Side-chain preferences of a nanobody against a Pirellulales protein

A phenylalanine, the very last residue of the target chain, marks one edge of a site that extends across several strands and their neighbouring loops. The target is a carboxypeptidase regulatory-like domain-containing protein from Pirellulales, possibly a single domain of it, and the binder is a nanobody. All structures and effects described here are computational predictions, and real binding may differ.

The target sequence is: MFAYQLRSSLLLAILACCLLGCGDGRPTRVPISGKITVDGQPLKFGVIVFKPATGRASSGRLDADGRYVLSTYDRGDGAIAGDYTVTISGNEQLSETSHRWHAPKKYSDPTASGLTATVESPRDDLNFELTWDGGKPFVEKF

The starting nanobody is: QVQLQESGGGLVQPGGSLRLSCAASGTDLSAYYVGWYRQAPGKERELVASIDFFEDIKYAESVEGRFTISRDNVKNTLYLQMNSLKPEDTAMYYCRDFYTNSWGQGTQVTVSS

A model of the two together, with the target as the first chain:
């Protein structure tokens, strides 16, 4: 069955169609989604950010399957075409003053993440495979 | 590296006003989830106000109607306008970037009669 492929494609097509035809006065967004893993396991907590050299960033929250959908101006509208530095903050808030990191913190630092992306056309497979490099999830208090 | 620096705290009488600022570098506050926390002596740090990527704003019940969060994307600065201040608002106030889980050093607000 094409359910997952069809649902992703339909969602991307619907978002692209609405944004292109609605004339909201903002730059055109290209629908973007994907999956994030850490050592092969879905990253189920946190946020991914696509940061351009200039202009507005795009972001997406990770869901229970480790998937994200980018938003720039409206939920799920994608990203403006271009090149991006990518950061992934794989944290889960446990209390007002503590977090569990489900991915290395380096991926949340734009100067250390080492992740990039180019947005040109709609994609539902813009995936990132992260690694602990021998580390493990930990709790940070502050 | 993300750096956040709060300013604008001070001593004020009950009923007075203060405007806190959080200047950011290494991040674009206008496009991210950011907020203000406070911590009174001997108490846990608590959320005061936040503004997310979509401009959705949340306030703690104790400050709603009195405090206003805003941000200026030209100056890359987050603000907290605090009106009708009460002694229970006395605390160290912190700026936070939720995406990188970064905090500033804090600015003291003291409301005393």
């Amino acid at each position: 069955m094409f359910a997952y492929q069809l649902r992703s494609s339909l969602l991307l097509a619907i978002l692209a169609c609405c944004l292109l035809g609605c004339g909201d006065g903002r730059p055109t967004r290209v629908p973007i989604s994907g999956k994030i893993t850490v050592d092969g396991q879905p990253l189920k907590f946190g946020v991914i950010v696509f940061k351009p050299a200039t202009g507005r960033a795009s972001s997406g929250r990770l869901d229970a399957d480790g998937r994200y959908v980018l938003s720039t101006y409206d939920r799920g509208d994608g990203a403006i075409a271009g090149d991006y530095t990518v950061t992934i903050s794989g944290n889960e808030q446990l209390s007002e003053t503590s977090h569990r990191w489900h991915a290395p913190k380096k991926y949340s630092d734009p100067t250390a993440s080492g992740l990039t992306a180019t947005v040109e056309s709609p994609r539902d497979d813009l995936n990132f495979e992260l690694t602990w490099d021998g580390g493990k999830p930990f709790v940070e208090k502050f | 590296q993300v750096q956040l620096q709060e300013s604008g705290g001070g001593l004020v009488q009950p009923g007075g006003s203060l405007r806190l600022s959080c200047a950011a570098s290494g991040t674009d506050l206008s496009a991210y989830y950011v907020g203000w926390y406070r911590q009174a002596p001997g108490k846990e740090r608590e959320l005061v106000a936040s503004i997310d990527f979509f401009e959705d704003i949340k306030y703690a019940e104790s400050v709603e109607g009195r405090f206003t969060i805003s941000r200026d994307n030209v100056k890359n600065t987050l603000y907290l306008q605090m009106n009708s201040l009460k002694p229970e608002d006395t605390a160290m106030y912190y700026c936070r970037d939720f995406y990188t889980n970064s905090w500033g050093q804090g600015t003291q607000v003291t409301v005393s009669s």

Numbering is sequential along each chain, with no antibody scheme applied. Initially, the nanobody's Y32 and Y99 cover the target's V49, while its F53 and F54 lie against the target loops bearing R56 and S71 to R75. Each step is compared with the reference, the best design up to that point.

The first step is Y99R in CDR3, and the predicted effect is strongly negative. The tyrosine rests on the target's V47 and V49 and makes a backbone hydrogen bond to S89. With arginine, no reliable binding mode emerges, perhaps because a flexible, charged side chain cannot by itself replace a ring on this hydrophobic patch. The starting design remains the reference.

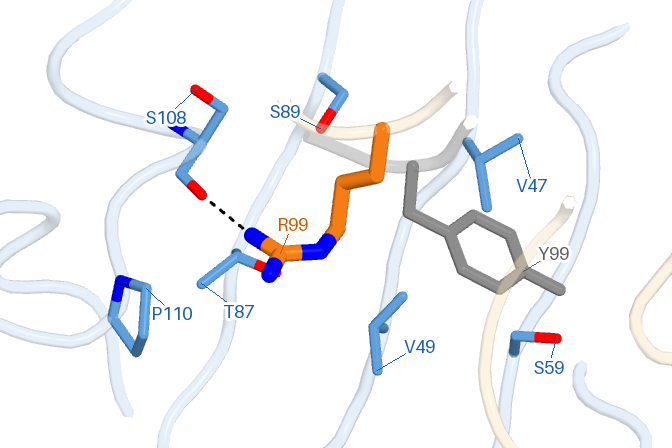
Y99R near target V47, V49 and S89, with the old side chain in gray, the new one in orange and target residues in blue. Only one of the repeated predictions is pictured each time, with dashes for its possible hydrogen bonds; the text goes by what most predictions agree on, which may be fewer bonds.

Pairing A31D in CDR1 with Y99R has a strongly positive predicted effect. Where alanine only grazes the target's A57, aspartate lies against V49 and forms a salt bridge with K51. R99 covers both target valines and hydrogen bonds to T87, S89 and the backbone of S108. The nanobody shifts, so that its Y32 leaves V49 for V47, S59 and R61, and its Y37 loses E96. Since Y99R alone fails, the aspartate probably secures a position in which arginine is useful, although A31D is not tested alone. Both mutations enter the reference.

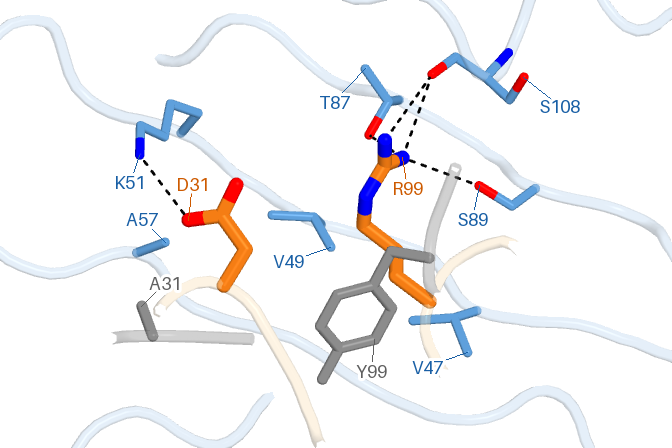
A31D and Y99R with target V47, V49, K51, T87, S89 and S108.

For G26A in CDR1 with F53L in CDR2, the predicted effect is negative and large. In the reference, G26 only brushes the target's P110, whereas F53 lies against A57, S58, S71 and T72 and makes a backbone hydrogen bond to R56. The variant cannot be docked with confidence, and the loss cannot be assigned to either mutation.

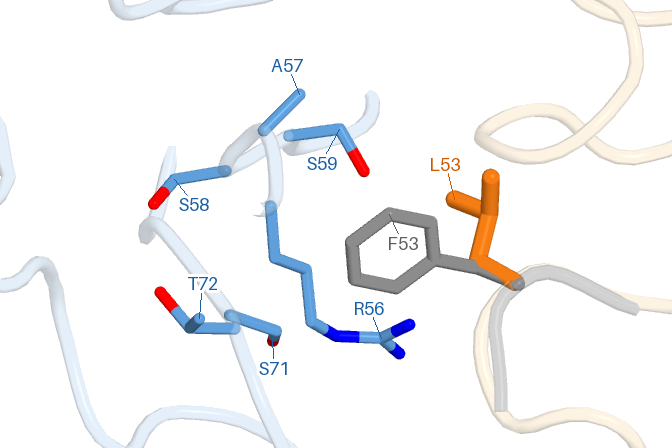
F53L, laid onto the earlier design's pose, among target R56 to S59, S71 and T72.

F54N in CDR2 also has a strongly negative predicted effect. Phenylalanine lies along the target's S71, Y73, D74 and R75. Asparagine instead contacts R56 and A57, hydrogen bonding to the latter's backbone. The nanobody moves, and its D28 loses a salt bridge to the target's K51. The ring thus appears to hold CDR2 against this loop in a way that a small amide cannot.

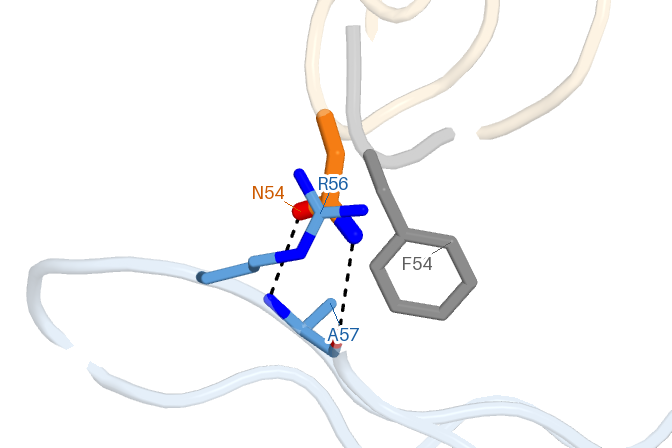
F54N beside target R56 and A57, with the old binder laid onto the new pose.

Combining D31G with F53L gives a large negative predicted effect, and no dependable complex. Glycine removes the side chain that meets the target's V49 and K51, while leucine replaces the ring beside A57 and T72. Losing the salt bridge is a plausible cause, but leucine may also contribute.

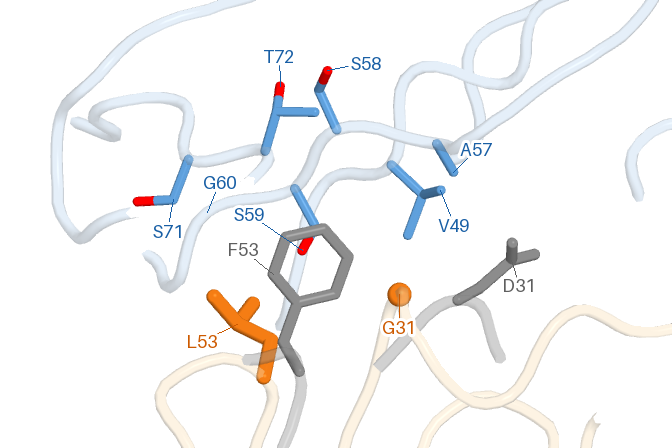
D31G and F53L near target V49, A57 to G60, S71 and T72.

The predicted effect of G26E with F53L is again strongly negative, with the nanobody's placement uncertain. Glutamate adds bulk and charge near the target's P110, and leucine again alters the packing beside A57. F53L is common to three failed variants, which makes it suspect, but each also removes or introduces a glycine that could affect CDR1.

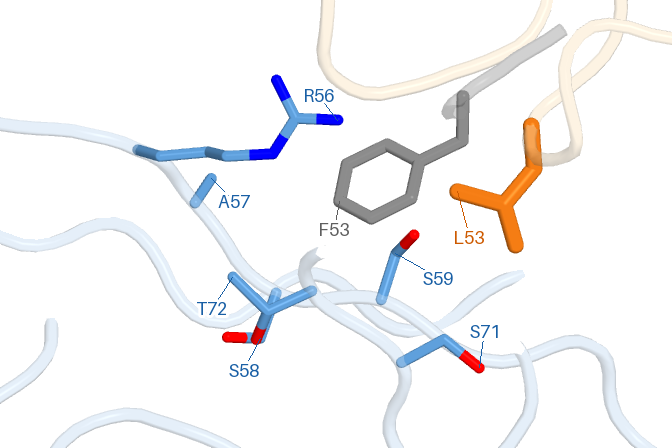
F53L beside target R56 to S59, S71 and T72.

T100S in CDR3 removes only a methyl group, yet its predicted effect is strongly negative. Threonine makes a backbone hydrogen bond to the target's N91, whereas serine merely skims S89, N91 and W101. The nanobody's R99 also loses a hydrogen bond to S89, and its Y32 loses contact with S59. The branched side chain may steady the loop backbone for these interactions.

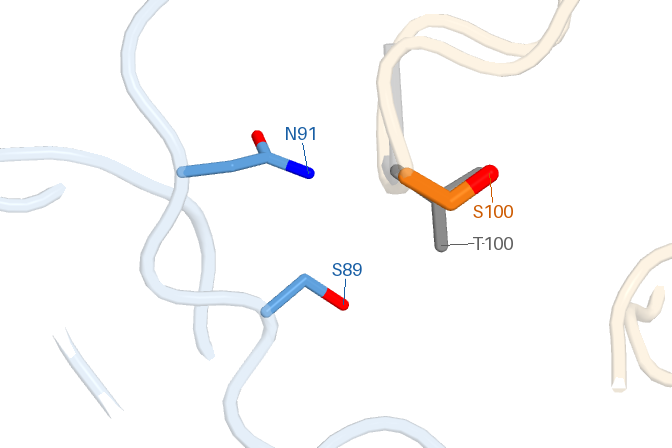
T100S next to target S89 and N91.

With Y32E in CDR1, the predicted effect is sharply negative. Tyrosine packs against the target's V47 and S59 and hydrogen bonds to R61, while the glutamate variant finds no convincing orientation. Any attraction to R61 seems insufficient to offset replacing a ring with a charge beside the valine.

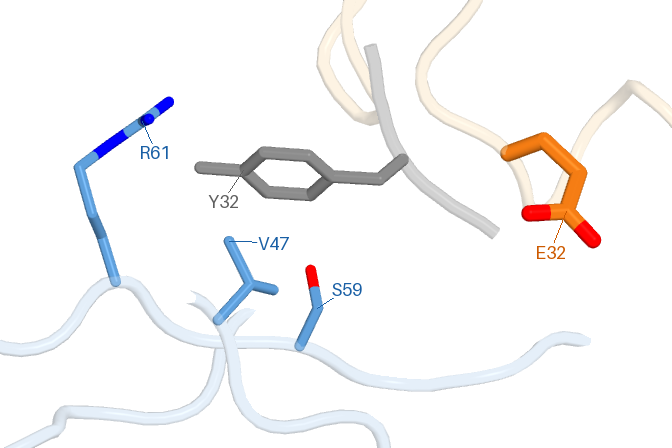
Y32E with target V47, S59 and R61.

Lengthening a CDR1 acid through D28E has a negative predicted effect, though a less severe one. Glutamate keeps the salt bridge to the target's K51 and adds packing against it. Elsewhere the nanobody gains contacts, including a salt bridge from D56 to the target's R75, but its Y32 loses S59 and its T100 loses the bond to N91. The shorter acid may better suit the overall fit, so D28 stays.

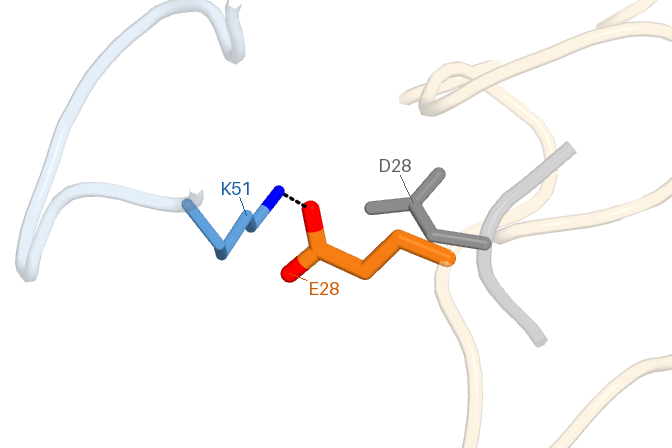
D28E beside target K51.

The next step, F53Y, produces a large negative predicted effect and no trustworthy binding mode. Phenylalanine already lies against the target's A57, S58, S71 and T72, and there may be no room for a hydroxyl at the tip of a rigid ring.

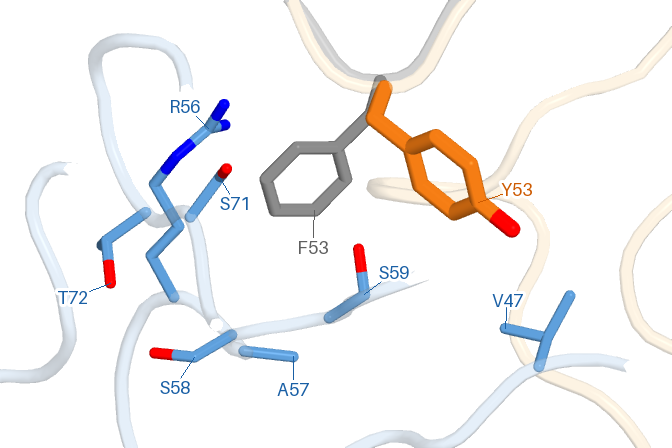
F53Y, laid onto the earlier design's pose, among target V47, R56 to S59, S71 and T72.

For F53Q, the predicted effect is positive. Glutamine gives up the ring's packing, keeps the backbone hydrogen bond to the target's R56 and adds a hydrogen bond to S59. The nanobody's N101 gains contact with N91, while its Y32 and R96 lose hydrogen bonds to R61 and Q93, respectively. A slender, flexible amide may reach a polar partner here that leucine cannot bond to and tyrosine is too bulky to use. Q53 joins D31 and R99 in the reference.

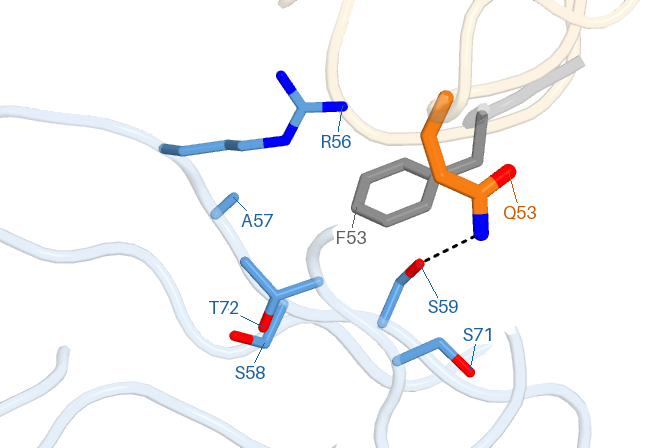
F53Q among target R56 to S59, S71 and T72.

V34P in CDR1 with D56E in CDR2 has a strongly negative predicted effect, leaving the complex poorly defined. Neither original residue contacts the target consistently, so contacts do not explain the result. Proline, which lacks a backbone NH, may disturb the nanobody's own fold.

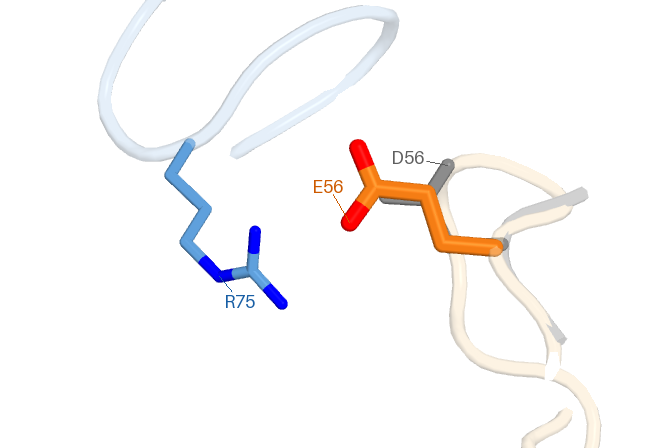
D56E, laid onto the earlier design's pose, near target R75.

The predicted effect of F98G in CDR3 is essentially neutral. Both residues make only glancing contact with the target's V47, suggesting that this ring adds little to the interface. The reference keeps F98.

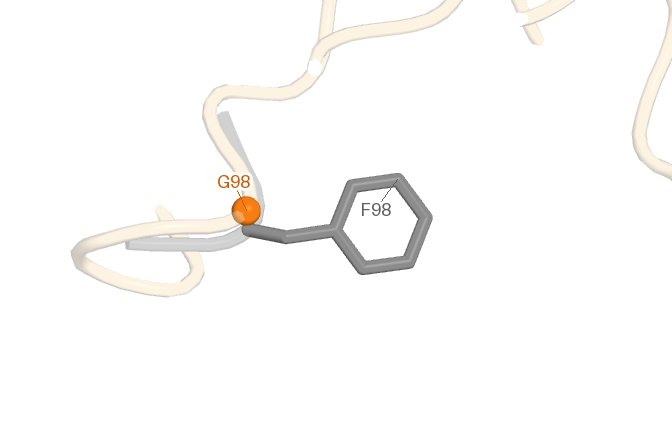
F98G, with no target residue close enough to be drawn.

When V34P is paired with E55G in CDR2, the predicted effect is strongly negative and docking is unreliable. Again, neither original residue has a lasting target contact. The recurrence points to proline, without clearing either of its partners.

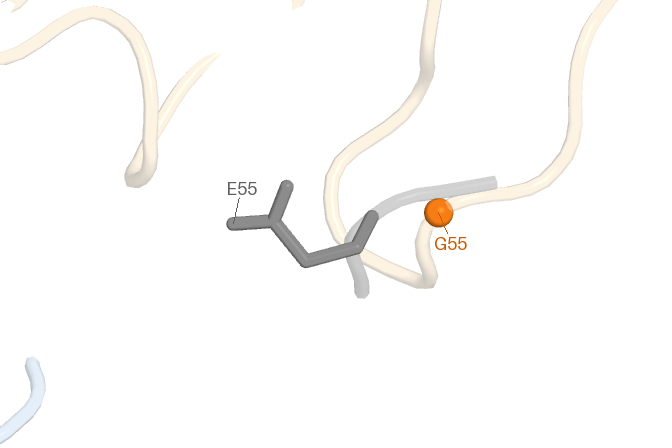
E55G, with no target residue near enough to appear.

Together, D31Y and Y32S give a large negative predicted effect, with no well-supported complex. Tyrosine at 31 cannot keep the salt bridge to the target's K51, and serine at 32 removes the ring from V47. Either loss could account for the outcome.

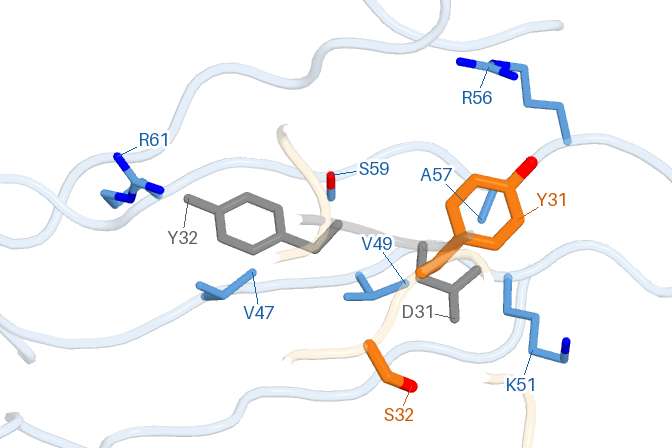
D31Y and Y32S near target V47, V49, K51, S59 and R61.

The best design overall carries A31D, F53Q and Y99R. It is predicted to be far better than the start, with a confidently modelled interface.

Its sequence is: QVQLQESGGGLVQPGGSLRLSCAASGTDLSDYYVGWYRQAPGKERELVASIDQFEDIKYAESVEGRFTISRDNVKNTLYLQMNSLKPEDTAMYYCRDFRTNSWGQGTQVTVSS

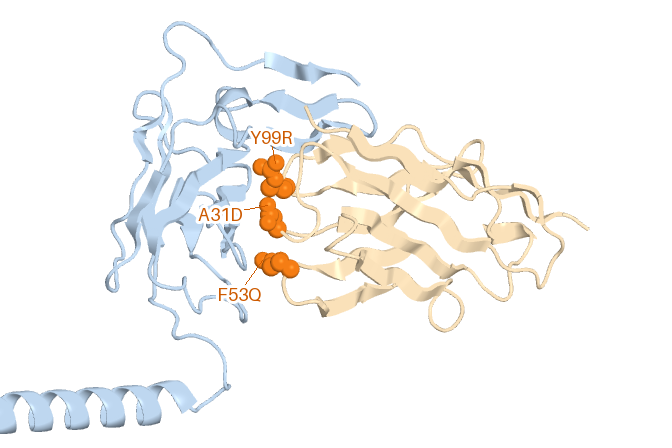
The final complex, with the target in pale blue, the nanobody in pale orange and the side chains that differ from the start as orange spheres.

For this target, the predictions favor short acids at nanobody positions 28 and 31 to pair with K51, and an aromatic ring at 32 against V47. Arginine at 99, when accompanied by D31, covers both target valines and bonds to T87, S89 and S108, while threonine at 100 holds a backbone bond to N91. In CDR2, they favor glutamine at 53 for the target's S59 and phenylalanine at 54 along S71 to R75. The nanobody's D52, Q39, R45, N101 and W103 complete the interface with the target's R75, E96, N91 and F142, but their preferences are untested. The predictions argue against lengthening D28, removing the rings at 32 or 54, placing tyrosine at 53 and trimming T100 to serine. Leucine at 53 and proline at 34 also look unfavorable, although both appear only alongside other mutations.